Q: Which surface of the target, a hydrolase from Lentisphaerae bacterium ADurb.Bin242, does this 83-residue minibinder cover?

The target sequence is MIIAVDFDNTIARTTFPEIHDEIAGAVAALSRFQNAGHTVILWTCREGKCLDEAILWLAGRGFTPDCVNCNSEKQIAEWGTDPRKIGADVYIDDRNALCEINWKRIEEFVNRKAVVSNE

The starting binder is GAARRRRQERIARFLALVLAVVERLAPSREAVRRLGQFFVRRVLEGSGVSREDRIASLQRLLPRVSPLSRQVARAVLREVRAQ

A model of the two together, with the target as the first chain:
Amino acid sequence: MIIAVDFDNTIARTTFPEIHDEIAGAVAALSRFQNAGHTVILWTCREGKCLDEAILWLAGRGFTPDCVNCNSEKQIAEWGTDPRKIGADVYIDDRNALCEINWKRIEEFVNRKAVVSNE
Amino acid sequence: GAARRRRQERIARFLALVLAVVERLAPSREAVRRLGQFFVRRVLEGSGVSREDRIASLQRLLPRVSPLSRQVARAVLREVRAQ
Repeated sequence: MIIAVDFDNTIARTTFPEIHDEIAGAVAALSRFQNAGHTVILWTCREGKCLDEAILWLAGRGFTPDCVNCNSEKQIAEWGTDPRKIGADVYIDDRNALCEINWKRIEEFVNRKAVVSNE
Repeated sequence: GAARRRRQERIARFLALVLAVVERLAPSREAVRRLGQFFVRRVLEGSGVSREDRIASLQRLLPRVSPLSRQVARAVLREVRAQ
């Protein structure tokens, strides 16, 4: 699957542009998604120096997104176009309606969805 | 296989981005070398890939980066090979 994830108040607790602590379990869960063969797209409103800081923050914690603010090459090839919307099977963002960020519950959801998609 | 090569390519592309950011933000060439090595090590460690895949990822990184960042990548490559 393709998973699009926001940075601010999704991976890290932030008071924009300031980055505070990691939201418990975020990086480990995202790394496990990649190990399971999922594509993880970082989809953030951060640009310029603010984005640079988020990139270094992630690098310092050993996390490698598959794409930053872009569609995956595989998905572009399948569609034959590269729309402005980031296409994903799952969107993880603290601003999603009815969303509470809890990385344990998010991981359980992703794992269940992956099983159903393979059936 | 193709999944391993795709993972190595993903790591190399992100490391190139990280090193470009380090070059933009660091105050000196020496700071680029020190910070660059730190972040490259952290990304590789966090990736959980084998020593062989770390080497392959670093080799894929070399043509993607500036001469200064290539020095950084080669230093870490020598370090990984000695493990």

A: Mainly a target helix carrying D52, I55, L56, A59 and G60, and the following loop with G62, T64, P65 and D66. The binder lays its first two helices over this patch. All structures and binding changes here are computed, not measured.

Q: Each mutant is compared with its parent, the best design so far. What happens to binding with V43L, in the binder's second helix?

A: It likely drops sharply. V43 rests on the target's A59, and leucine keeps that contact while reaching G62. The contacts don't explain the drop, though the longer side chain may fit poorly so near the target's backbone.

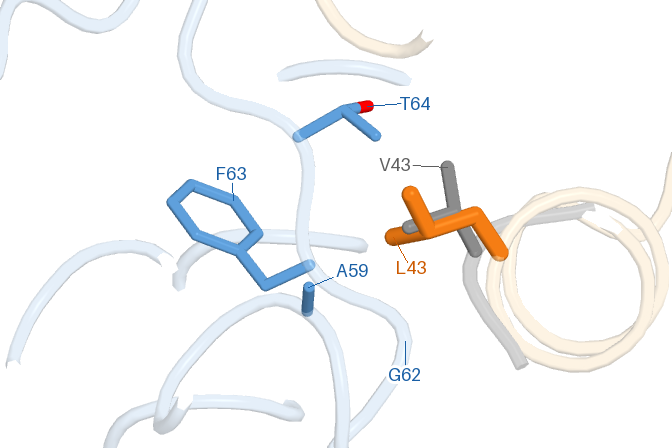
V43L beside the target's A59 and G62, with the old side chain gray, the new one orange and target residues blue. In every panel, a dashed line is a polar contact in that particular model; a bond that most other predictions lack is treated as absent in the text.

Q: Does F14N, in the first helix, raise, lower or preserve binding?

A: It raises predicted binding, and this mutant becomes the parent. F14 lay against the target's I55, A59, T64 and P65. Asparagine stays against T64 and hydrogen bonds to its backbone and to D66, so a small polar group seems to suit this loop better than a ring. The binder's V18 also gains contact with T64, and its V22 with L56.

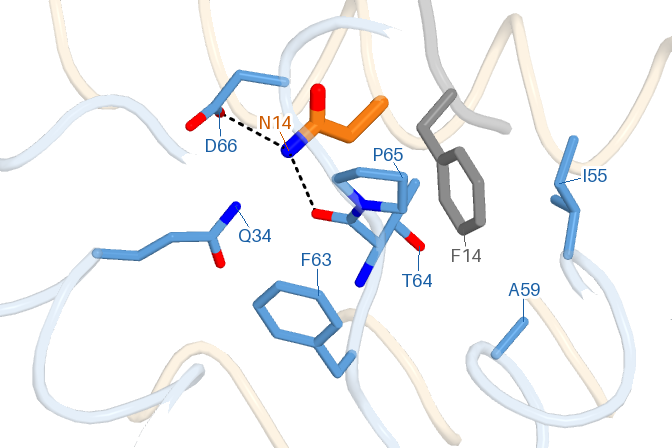
F14N with the target's T64, P65 and D66.

Q: Does the mutant with V18Q and G46S bind more tightly than the parent?

A: No, predicted binding is far weaker. V18 sat against the target's A59 and T64, while G46, in the second helix, grazed G62. The mutant has no reliable placement on the target. Burying a polar glutamine could be costly, but the two swaps can't be separated here.

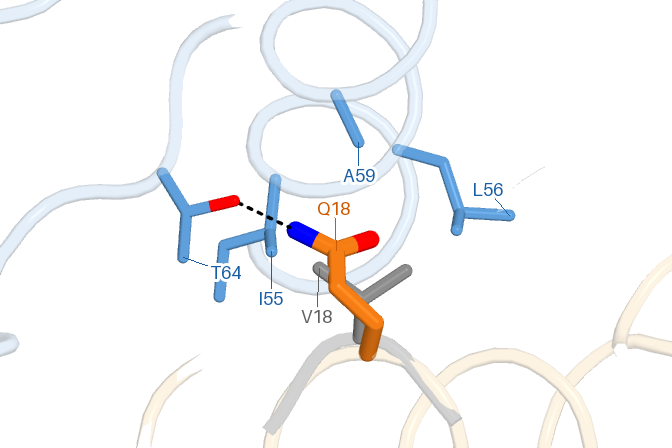
V18Q near the target's A59 and T64.

Q: Does V22P hold on to the target more tightly?

A: Seemingly not; its predicted grip loosens greatly. V22 touched the target's L56, whereas proline makes no lasting contact and the binder shifts. Proline lacks the backbone NH that a helix needs, so it may distort the first helix.

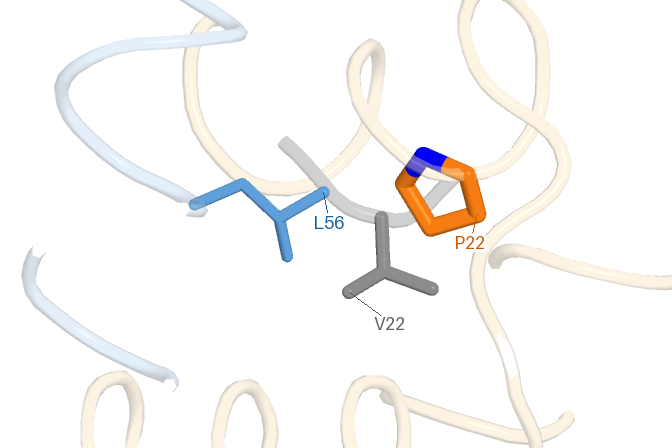
V22P near the target's L56.

Q: What happens with L25I, further along that helix?

A: Binding likely stays put, and the parent is kept. L25 touched the target's K49, D52, E53 and L56; isoleucine keeps only D52 and L56, and the binder's V22 loses L56. The lost contacts appear to matter little.

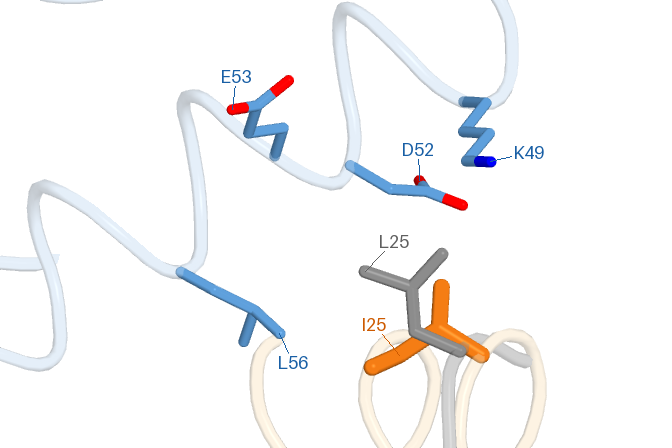
L25I with the target's K49, D52, E53 and L56.

Q: Do R10I and R42T together raise, lower or preserve binding?

A: They lower it greatly, by prediction. R10, in the first helix, hydrogen bonded to the backbone of the target's Q34, and R42, in the second, to that of G60. Isoleucine only brushes D66, and threonine touches G60 without the bond. Both losses may matter, in unknown shares.

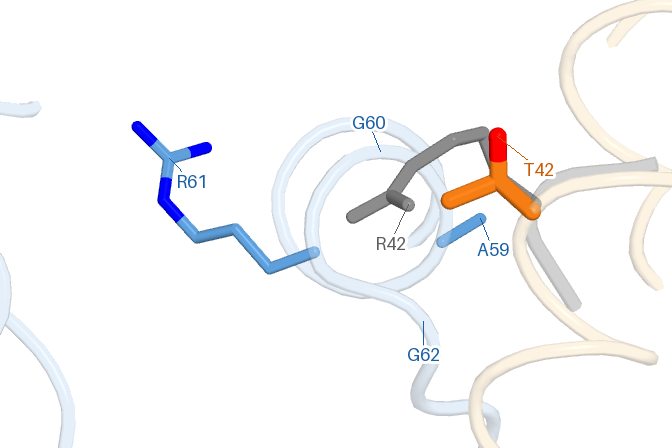
R42T beside the target's G60.

Q: Does G46S alone bind more tightly than the parent?

A: No, it is predicted to be weaker. Glycine scarcely met the target's G62, while serine presses against it, perhaps crowding a close approach. The drop is smaller than with V18Q alongside, suggesting that the glutamine added harm of its own.

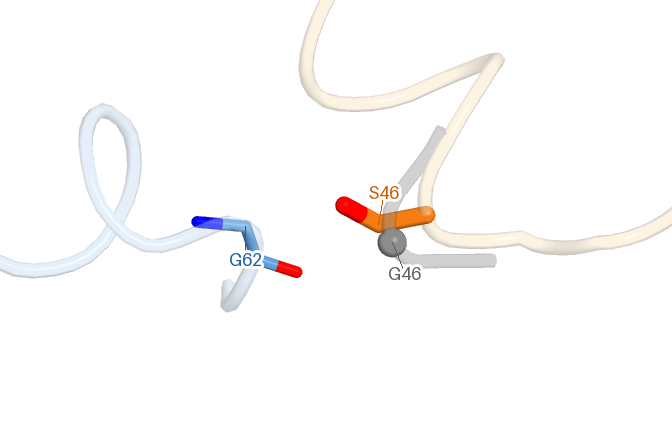
G46S beside the target's G62.

Q: Does R42V hold on more tightly?

A: Seemingly not; its modelled grip loosens. Valine touches the target's G60 but cannot replace arginine's hydrogen bond to that backbone, and the binder's N14 loses its bond to D66. A long donor seems useful where the target's helix ends and leaves carbonyls exposed.

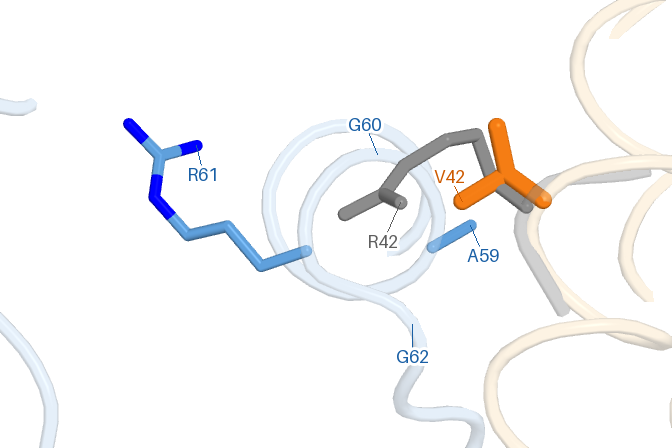
R42V with the target's A59, G60 and R61.

Q: What happens when V21F and V43F are combined?

A: Binding likely falls steeply. V21 nestled against the target's D52, I55 and L56, and V43 against A59; the mutant finds no dependable binding position. The rings may be too bulky, which would fit V43L, but neither swap is tested alone.

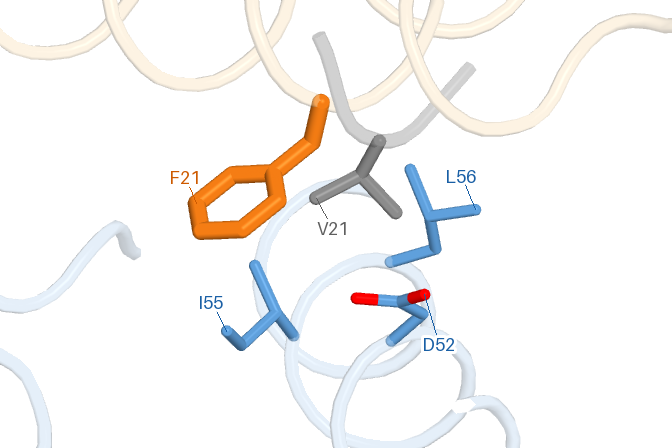
V21F near the target's D52, I55 and L56.

Q: Does R10Y raise, lower or preserve binding?

A: It lowers predicted binding greatly. Arginine's bond to the target's Q34 backbone goes, tyrosine finds no stable partner, and the binder shifts, losing contacts that include its N14 bond to D66. A rigid ring may be unable to reach the polar groups that flexible arginine does.

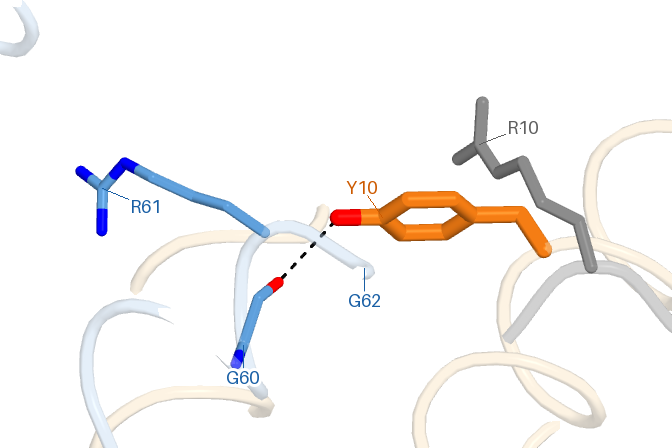
R10Y, with the old binder laid onto the new pose, near the target's G60, R61 and G62.

Q: Does the mutant with R10H and V22W bind more tightly than the parent?

A: No, it is expected to bind far more weakly. Histidine loses the hold on the target's Q34 and settles on nothing else, while tryptophan touches L56 as valine did. The loss at binder position 10 resembles R10Y, though tryptophan's bulk could contribute.

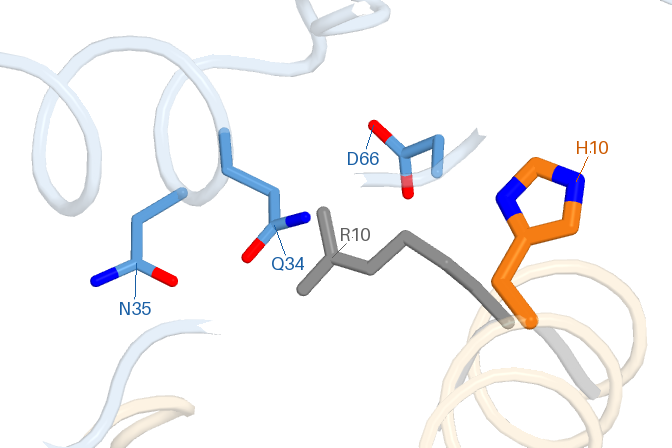
R10H near the target's Q34, N35 and D66.

Q: Does the pairing of L25R and R42I hold on more tightly?

A: Seemingly not; its predicted grip is much looser, with no trustworthy arrangement of the complex. In the parent, L25 lay against the target's helix around D52, and R42 bonded to G60. Isoleucine cannot make that bond, but this pair doesn't reveal what each swap does.

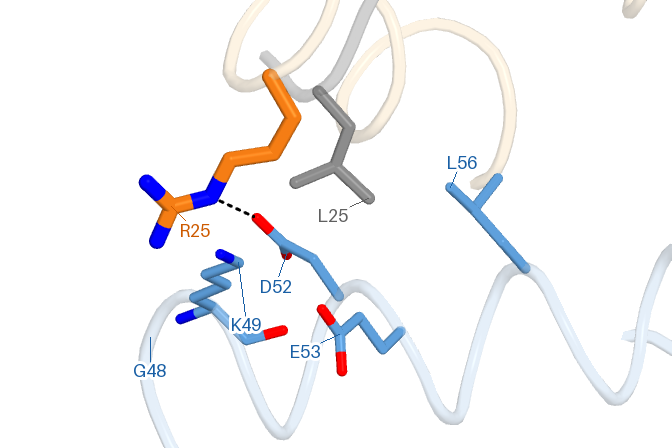
L25R near the target's K49, D52, E53 and L56.

Q: What happens with R10Q and L25H?

A: Binding likely stays about level, so neither is kept. Glutamine trades the bond to the target's Q34 for one to D66. Histidine gives up leucine's contacts with E53 and L56 but hydrogen bonds to D52. Both sites may accept these polar partners, or a gain may mask a loss.

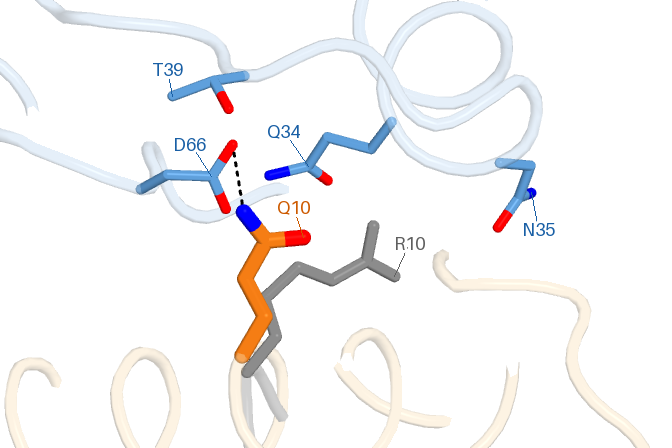
R10Q with the target's Q34 and D66.

Q: Does F39A, in the second helix, raise, lower or preserve binding?

A: It preserves predicted binding, and the parent stays. The ring covered the target's L56, A59 and G60, whereas alanine just skims L56 and A59. The binder's L35 moves onto L56 as its V21 and V22 lose that contact, which may compensate.

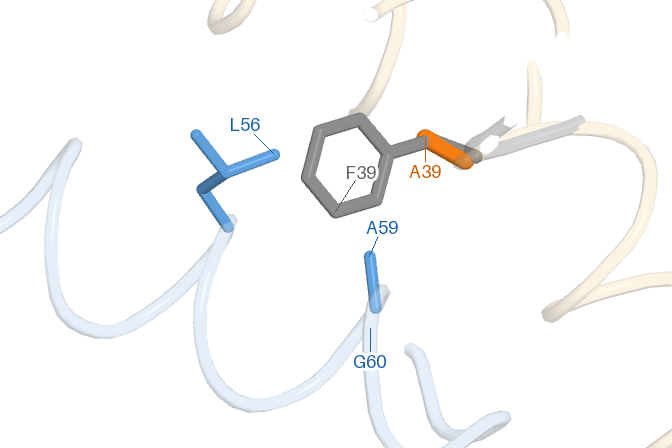
F39A with the target's L56, A59 and G60.

Q: Does R24K, in the first helix, bind more tightly than the parent?

A: No, predicted binding is essentially unchanged, and the swap isn't kept. Lysine forms the same salt bridge with the target's D52 as arginine, so either positive side chain seems to serve.

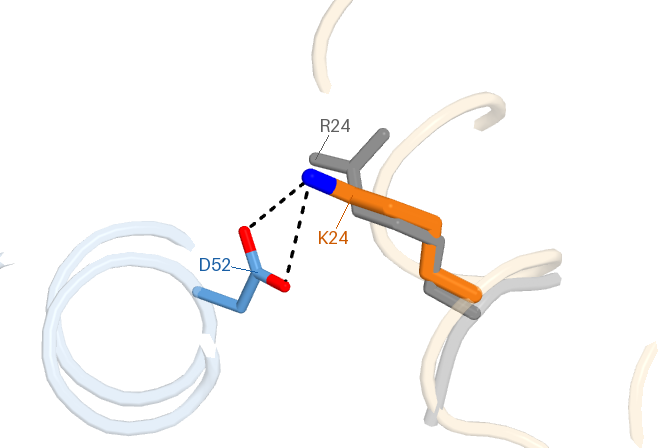
R24K with the target's D52.

Q: Does F39N hold on more tightly?

A: Seemingly not; its computed grip stays similar, so the parent stands. Asparagine keeps the ring's contacts with the target's L56 and A59 and hydrogen bonds to the G60 backbone. Together with F39A, this suggests a tolerant position.

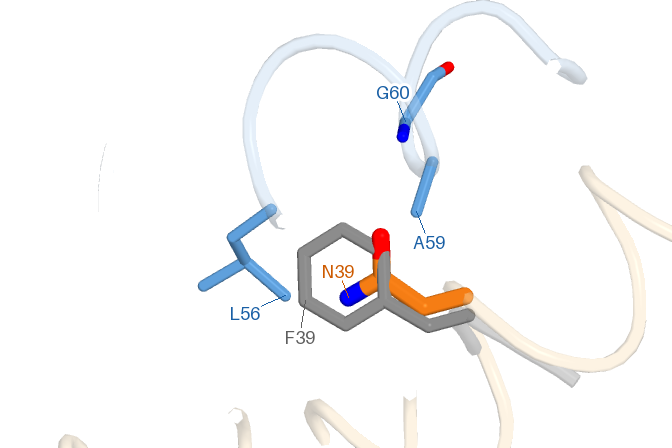
F39N with the target's L56, A59 and G60.

Q: What happens with L25R by itself?

A: Binding likely goes up, making this the new parent. Arginine gives up leucine's contacts with the target's E53 and L56, stays against K49 and D52, and forms a salt bridge with D52. Positive charge seems to suit this acidic spot. It also points to R42I, alone or in combination, as the trouble in the earlier pair.

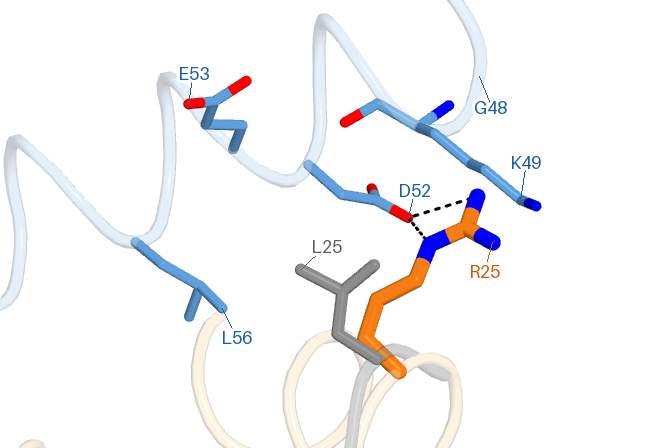
L25R with the target's K49, D52 and E53.

Q: Do L17M and V18L, neighbours in the first helix, raise, lower or preserve binding?

A: They raise it, by prediction, and both are carried forward. Methionine keeps the contact with the target's I55 and extends to P65, while leucine at 18 touches A59 and T64 as valine did. The binder's N14 loses its bond to the T64 backbone. Fuller nonpolar packing may outweigh that, though neither swap can be credited alone.

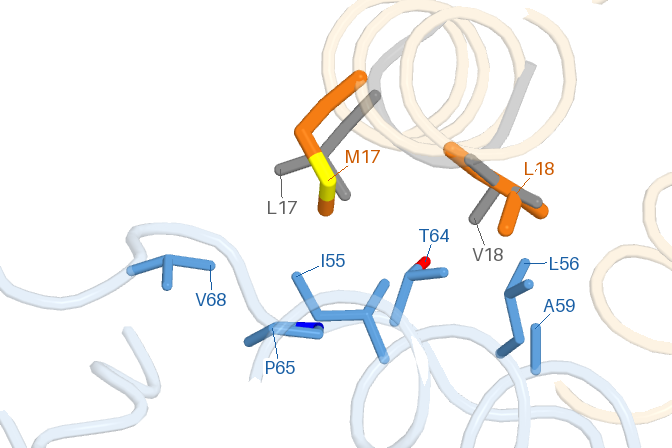
L17M and V18L with the target's I55, A59, T64 and P65.

Q: Does the mutant with V21G and V22L bind more tightly than this parent?

A: No, predicted binding is far weaker, and no convincing complex emerges. V21 sat against the target's D52, I55 and L56, while V22 hardly reached L56. Glycine removes that packing and favors helices poorly, a plausible cause, but leucine's part is unknown.

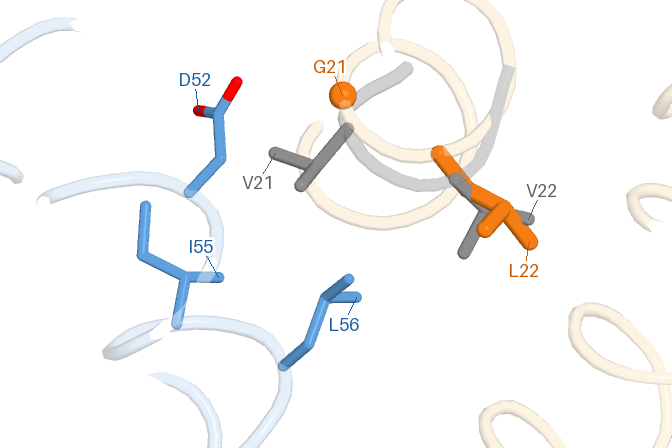
V21G and V22L, laid onto the parent's pose, near the target's D52, I55 and L56.

Q: Which design is best overall?

A: The one carrying F14N, L17M, V18L and L25R. Its predicted binding is far better than the starting binder's, and its modelled interface is confident.

Its sequence is GAARRRRQERIARNLAMLLAVVERRAPSREAVRRLGQFFVRRVLEGSGVSREDRIASLQRLLPRVSPLSRQVARAVLREVRAQ

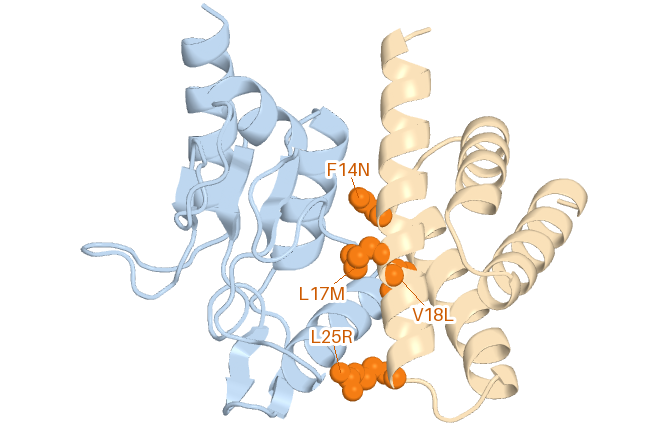
The final complex, with the target pale blue, the binder pale orange and the side chains that differ from the start as orange spheres.

Q: What does this target want from a binder?

A: The predictions favor a nonpolar centre with polar partners around it. In the centre, the binder's M17, L18, V21 and V43 cover the target's I55, L56, A59, T64 and P65. At one end, positive side chains at binder positions 24 and 25 pair with the target's D52. At the other, the binder's N14 bonds to D66, while its R10 bridges to D66 and bonds to the Q34 backbone, and its R7 bonds to N35. The binder's R42 holds the target's G60 backbone, and position 39 tolerates small or polar replacements.

The predictions disfavor tyrosine at binder position 10, proline at 22, valine at 42, leucine at 43 and serine in place of glycine at 46. With less certainty, since these swaps come only in pairs, they also argue against isoleucine or histidine at 10, glutamine at 18, glycine or phenylalanine at 21, threonine or isoleucine at 42, and phenylalanine at 43.